# Tuning a nanobody against a SnoaL-like domain-containing protein

A tryptophan on a β-strand marked the binding site on this SnoaL-like domain-containing protein, with phenylalanines, leucines and a helix nearby.

Target sequence: MTASTLADQYFATWNAADADRRAELIASTWTADATFQDPSFEATGPDELNKLIGAAQQLFPGLSFVRVGNIDEHHGYLRWTWHLKAEGQEPVAGGTDIVILAADGKIQKLIGFHDFAPAH

Starting nanobody: QVQLQESGGGLVQPGGSLRLSCAASGYSSNIVANNWVRQAPGEGREWVSGIEIFFGIPYYADSVKGRFTIARDNVKNTLYLLMDSLKSDDTAVYYCARTGIGDDGGLRIGYWGQGTQVTVSS

Modelled complex:
């Protein structure tokens, strides 16, 4: 699986409203013991991840997570940048993720950082 | 275990301002938003404002948009509601509360404080 294909699946997961569809994307994209951590939240395994993503969608109606720019890759690490926005509007938040791949090319660990967000 | 304590309520004239505070102690990993909810005498509870924990994006009920500002101080673990241009219709007990993720993945407001009285009267 290419880095571009993996990233497409990752962001499709964040933008998929149907929980069963998200579960399918997670199973094809993440290892069963994978972890997600960013400044505000963490999830371990597919059920926690699906619940986290579903919660984000309920909190951000009308917004999508969109990858921006290139994907950097070396030694099984990926780095990519994303924006949270409505189509045709300025982004309300953005961040950069560090992705650690398993031997099978799935995401074993994702560490997220926020590049900008509303000040509060 | 999460404990919430509101303060800053009081009596104010129409057009006046107040700042409510909510001090939080304890921890829960399933909390995704902080809220202010109010209840006028004899009425049901009305959601007023919320701020989600991922990015700090604020949300407001139409009845308060442009007059109220929600903010959170992560260092002090304190939620604020700045209330400007107060009207008699804003008279209520104001509660802070947190939104959690249920077992079914749905969001629900829980973890209520004791409330603080706001009275807008001449």
């Amino acid at each position: 699986m290419t880095a571009s294909t993996l990233a497409d699946q990752y962001f499709a997961t964040w933008n998929a409203a149907d929980a069963d569809r998200r579960a399918e994307l997670i199973a094809s994209t993440w290892t069963a013991d994978a972890t997600f951590q960013d400044p505000s939240f963490e999830a371990t395994g597919p059920d926690e991840l699906n619940k986290l993503i579903g919660a984000a969608q309920q909190l951000f109606p009308g917004l999508s997570f969109v990858r921006v720019g290139n994907i950097d890759e070396h030694h099984g690490y990926l780095r990519w940048t994303w924006h949270l926005k409505a189509e045709g509007q300025e982004p309300v938040a953005g961040g950069t993720d560090i992705v650690i791949l398993a031997a099978d090319g799935k995401i074993q660990k994702l560490i997220g950082f926020h590049d900008f967000a509303p000040a509060h | 275990q999460v404990q919430l304590q509101e303060s800053g309520g009081g009596l104010v004239q129409p057009g006046g301002s107040l700042r409510l505070s909510c001090a939080a102690s304890g921890y829960s990993s399933n909390i995704v938003a902080n809220n202010w909810v109010r209840q006028a005498p004899g009425e049901g509870r009305e959601w007023v404002s919320g701020i989600e924990i991922f990015f700090g994006i604020p949300y407001y009920a139409d009845s308060v948009k442009g007059r109220f500002t929600i903010a959170r101080d992560n260092v002090k673990n304190t939620l604020y509601l700045l209330m400007d241009s107060l009207k008699s219709d804003d008279t209520a007990v104001y509660y802070c509360a947190r939104t959690g993720i249920g077992d079914d993945g749905g969001l629900r407001i829980g973890y209520w404080g004791q409330g603080t009285q706001v009275t807008v009267s001449s």

All structures were predicted, and all binding changes were calculated from them rather than measured. Numbering is sequential along each chain, not by an antibody scheme.

In the starting model, the nanobody's CDR2 met target F41, F60, W82 and their neighbors, while CDR3 lay along the target helix from K51 to L59. Each candidate was built from the running best and compared with it.

## P58S

Binder P58, in CDR2, had no consistent contact with the target. Serine was predicted to bind about equally well, so the starting design stayed. The new residue found no partner either, and the loop apparently did not need proline's rigidity here.

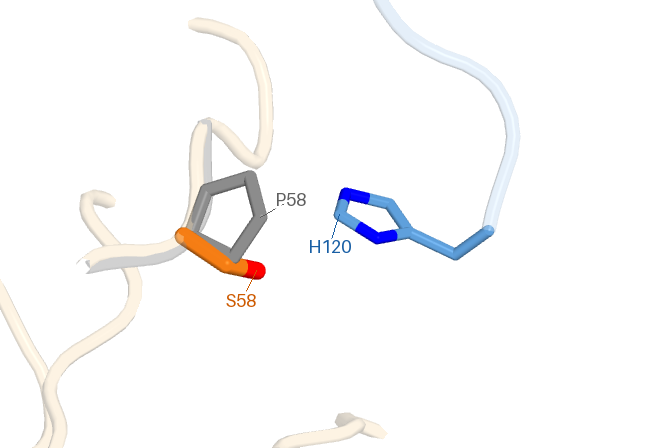
P58S near target H120, with the old side chain gray, the new one orange and the target blue. In every panel, a dashed line is a polar contact in that particular model; the description keeps to bonds found in a majority of the models.

## G56P

Binder G56, also in CDR2, only grazed target P118 and H120. The calculation strongly disfavored proline, and the candidate was dropped. No reliable bound arrangement emerged. Glycine can adopt backbone angles forbidden to proline, so the substitution may have distorted the turn beside binder F54 and F55.

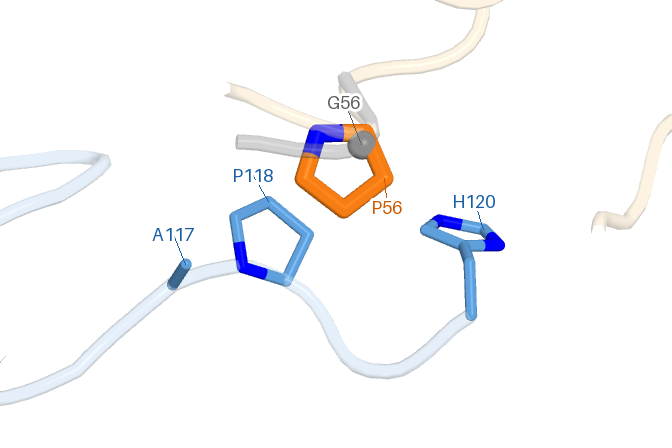
G56P overlaid on the earlier design's pose, with target A117, P118 and H120.

## G106L

In CDR3, binder G106 brushed target Q58. Leucine outperformed it in silico, and this candidate became the running best. L106 made the same marginal contact, so the contacts did not explain the gain.

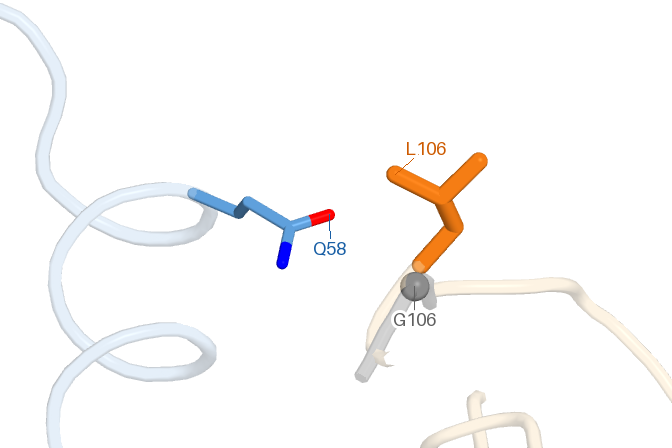
G106L beside target Q58.

## I31V + I101S + L107F

Binder I31 skimmed target F41, and I101 rested on target A55. Binder L107 lay against target A55, Q58 and L59, with a backbone hydrogen bond to Q58.

This candidate was predicted to bind far worse and was discarded. V31 still skimmed F41, S101 lost hold of the target, and F107 kept leucine's packing partners without the hydrogen bond. A looser grip on the helix was plausible, though the blame could not be divided from this result alone.

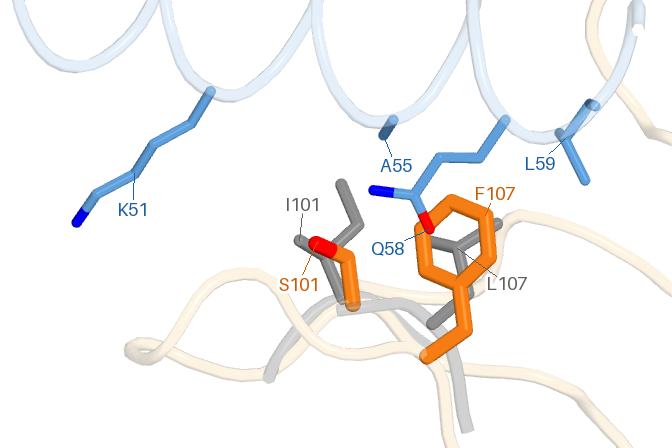
L107F and I101S with target K51, A55, Q58 and L59.

## I101S

Here the only substitution was at binder I101, which sat against target A55. Serine underperformed in silico and was not kept. It made no lasting contact, probably because a small polar side chain could not cover alanine's methyl group as isoleucine had. The loss was smaller than with the preceding triple, suggesting that I31V, L107F or both had added to the cost there.

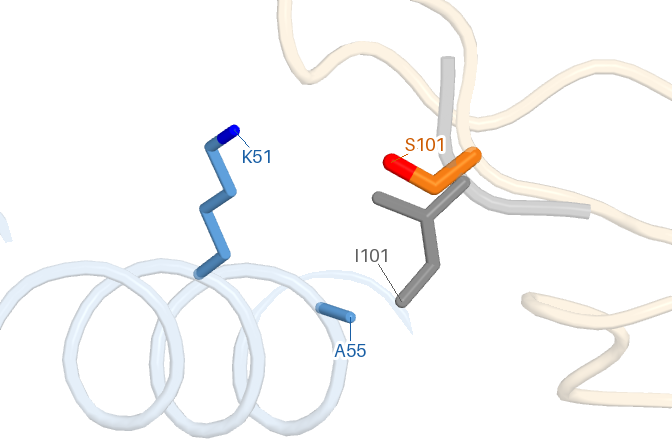
I101S with target K51 and A55.

## G102S

Binder G102 was at the edge of contact with target K51. The calculation was indifferent to serine, so glycine stayed. S102 remained just as peripheral, its hydroxyl apparently adding nothing useful.

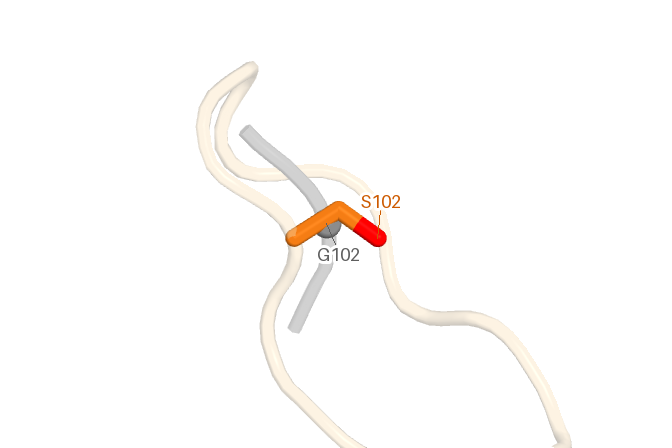
G102S, with no target residue near enough to be drawn.

## E52M + I53W + D103S

Binder E52 leaned on target L59 and F60. Its neighbor I53 touched target F41 and made a backbone hydrogen bond to S40, while binder D103 only grazed target K51 in this model.

Together the substitutions were expected to hurt badly, and none was retained. The nanobody could no longer be placed with confidence. Bulky tryptophan may have crowded the area around target S40 and F41, but its effect was not isolated.

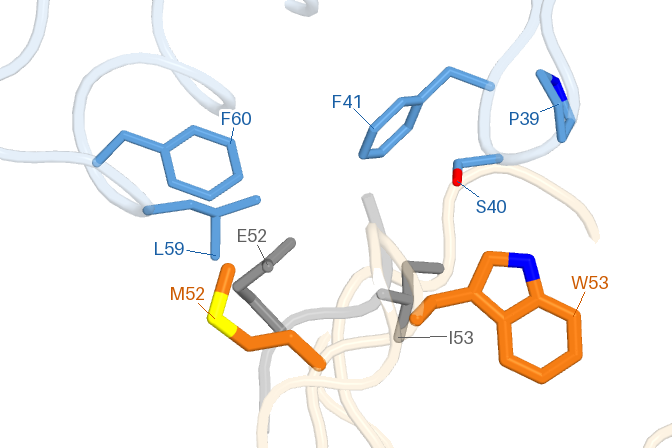
E52M and I53W with target P39, S40, F41, L59 and F60.

## F55N

Binder F55 nestled among target F60, F65, W82, L84, A93 and H114. Asparagine was computed to be highly unfavorable, so phenylalanine remained. The prediction gave no trustworthy complex. A short amide would probably leave this largely nonpolar pocket underfilled, and would give up hydrogen bonds with water to enter it.

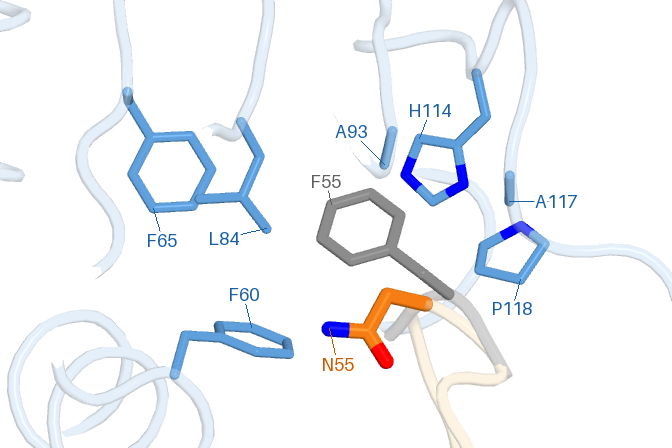
F55N overlaid on the earlier design's pose, with target residues including F60, F65, L84, A93 and H114.

## I57F

Binder I57 contacted target F60, V92 and P118. Phenylalanine was predicted to bind better and joined G106L in the running best. The ring kept those partners and also reached target L84, although binder F55 lost its contact with target F65. Broader coverage of the hydrophobic surface probably outweighed that loss.

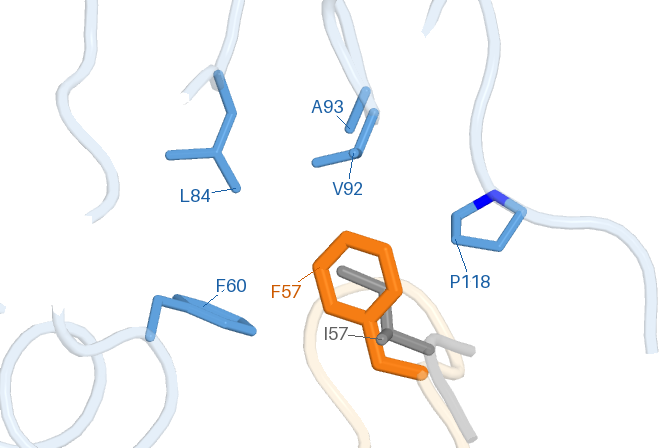
I57F with target F60, L84, V92, A93 and P118.

## F57L + I101L + G110T

Binder F57 covered target F60, L84, V92 and P118, and binder I101 now met target K51 and A55. G110, in CDR3, had no regular partner.

The calculation disfavored this combination, leaving the running best intact. L57 fell short of target L84, L101 kept isoleucine's partners, and T110 stayed unengaged, while binder F55 regained target F65. This reversed the contact changes seen with I57F, making the lost ring a reasonable suspect, though the other substitutions could also have mattered.

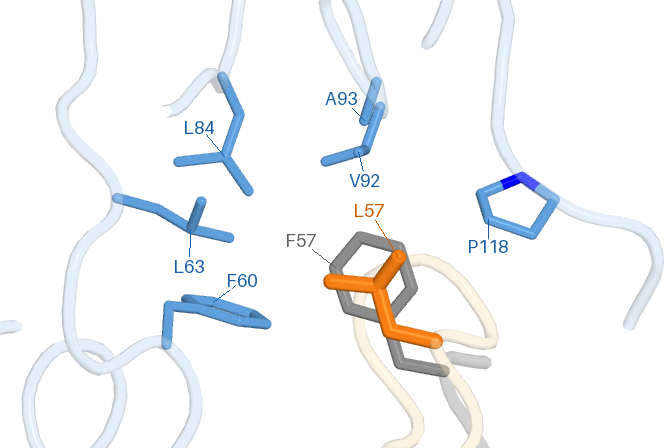
F57L with target F60, L63, L84, V92, A93 and P118.

## L106E

Binder L106 made only glancing contact with target Q58. Predicted binding held roughly level with glutamate, and leucine was retained. E106 was no more engaged, which suggested that the earlier gain at this position had not depended on hydrophobicity.

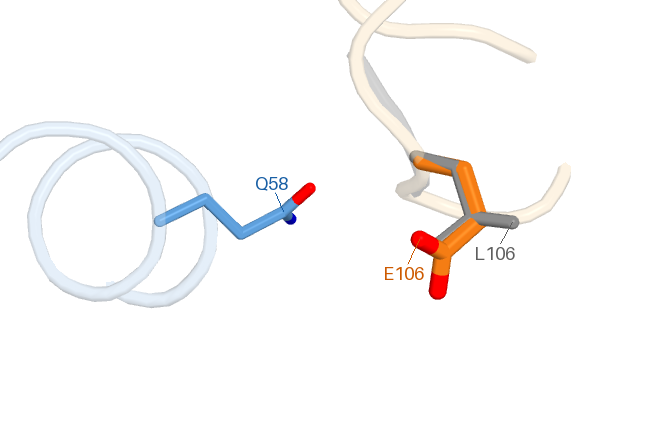
L106E beside target Q58.

## I51E

Binder I51, at the start of CDR2, scarcely reached target H120. Glutamate came out about even in silico and was not adopted. The faint contact disappeared, so it had probably contributed little.

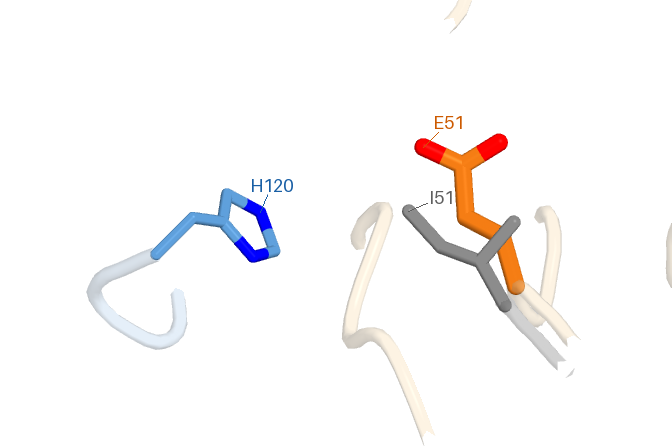
I51E near target H120.

## Y59S + G102M + L107R

Binder Y59 hydrogen-bonded to the backbone of target L59, and binder G102 brushed target K51. L107, in CDR3, covered target A55, Q58 and L59 and made its backbone hydrogen bond to Q58.

The candidate underperformed severely in silico and was set aside. Its pose was too uncertain for contacts to be read. Serine may have been too short to replace tyrosine's bond, and arginine may have suited the mostly nonpolar helix patch poorly, but neither was tested alone.

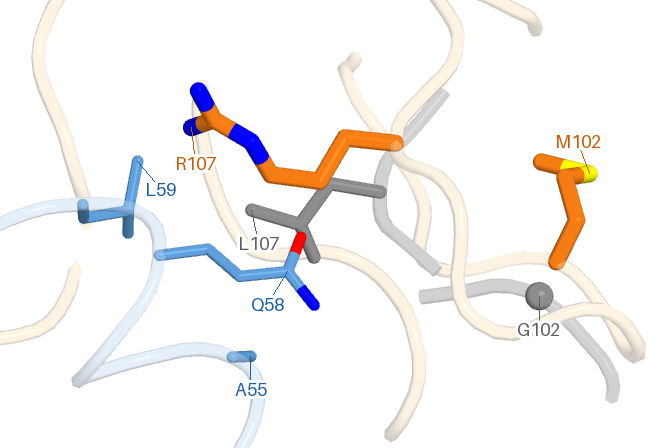
L107R and G102M with target A55, Q58 and L59.

## F54H

Binder F54 was surrounded by target F41, L52, A56, L59 and F60. Histidine was predicted to bind much worse and was rejected. H54 hydrogen-bonded to target D38 and H114 and lay against S40, F41 and H114, abandoning the helix contacts. The new bonds apparently could not repay the lost hydrophobic packing, a common problem when polar groups must shed water to pair up.

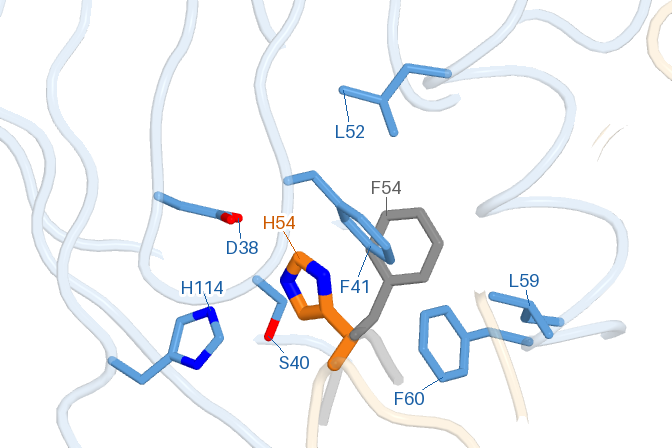
F54H with target D38, S40, F41, L52, L59, F60 and H114.

## S28A + E52D + I53L

Binder S28, in CDR1, had no stable contact. In CDR2, E52 touched target L59 and F60, while I53 met target F41 and made a backbone hydrogen bond to S40.

The calculation favored this candidate, which became the running best. A28 stayed off the interface, D52 touched only F60, and L53 preserved isoleucine's interactions. Nearby, binder F54 gained target A55, and binder F55 lost a contact with target A117. These conservative substitutions may have let CDR2 settle more comfortably, but none could be credited individually.

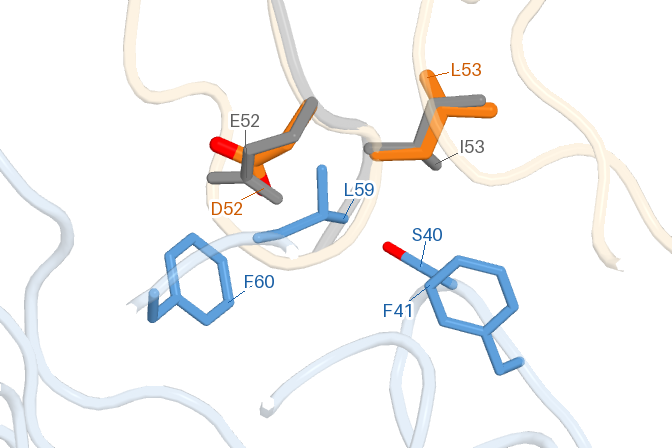
I53L and E52D with target S40, F41, L59 and F60.

## L106K

Binder L106 still only skimmed target Q58. Lysine made no appreciable computed difference and was not carried forward. It skimmed Q58 too, while binder F55 recovered target A117. Since leucine, glutamate and lysine behaved alike, simply replacing flexible glycine may have been what helped here.

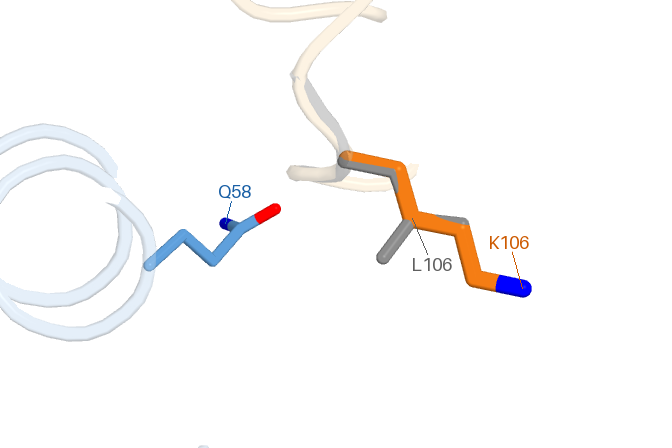
L106K beside target Q58.

## P58R

By this stage, binder P58 rested against target H120. Arginine was expected neither to help nor to hurt, so proline stayed. R58 kept the contact and added a hydrogen bond to H120. A bond to the last residue of the target chain, probably mobile and exposed to water, may have been worth little.

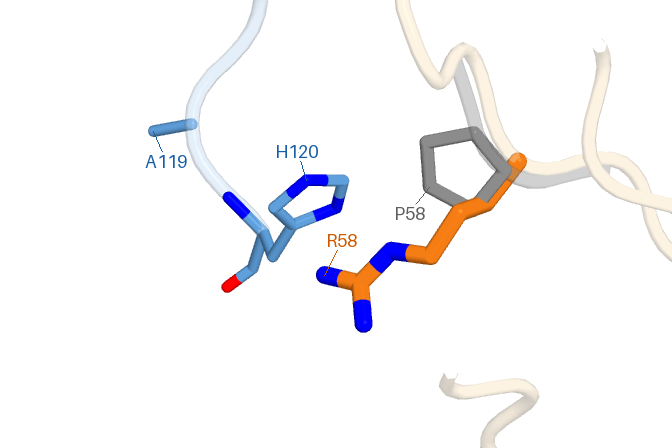
P58R with target A119 and H120.

## The resulting design

The overall best carried S28A + E52D + I53L + I57F + G106L. It was predicted to bind far better than the starting nanobody, with a confidently modelled interface.

Final sequence: QVQLQESGGGLVQPGGSLRLSCAASGYASNIVANNWVRQAPGEGREWVSGIDLFFGFPYYADSVKGRFTIARDNVKNTLYLLMDSLKSDDTAVYYCARTGIGDDGLLRIGYWGQGTQVTVSS

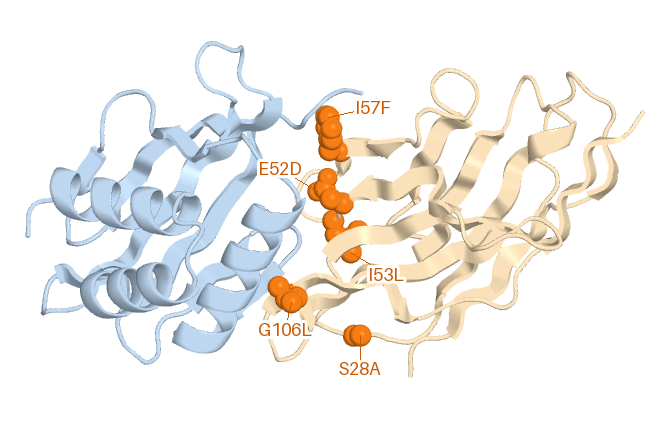
The whole final complex, with the target pale blue, the binder pale orange and side chains that differ from the start as orange spheres.

## What this target wanted from a binder

The predictions favored an aromatic, hydrophobic CDR2. Binder F54 sat between target F41, F60 and the helix, while F55 filled the pocket containing target W82. A more polar replacement at either position was very costly. Phenylalanine was also preferred to isoleucine at binder position 57, although it retained only its contact with target P118 in the final model.

Around that core, the favored design held aliphatic I101 and L107 against the target helix and V32 against target F41 and L59. Backbone hydrogen bonds linked binder L53 to target S40, D103 to K51, and G105 and L107 to Q58, while binder Y59 bonded to the backbone of target L59.

The calculations preferred leucine to glycine at binder position 106, with either charge doing about as well, and were indifferent to the single substitutions tried at 51, 58 and 102. They argued against proline at 56, serine at 101 and, above all, trading the phenylalanines at 54 and 55 for polar side chains.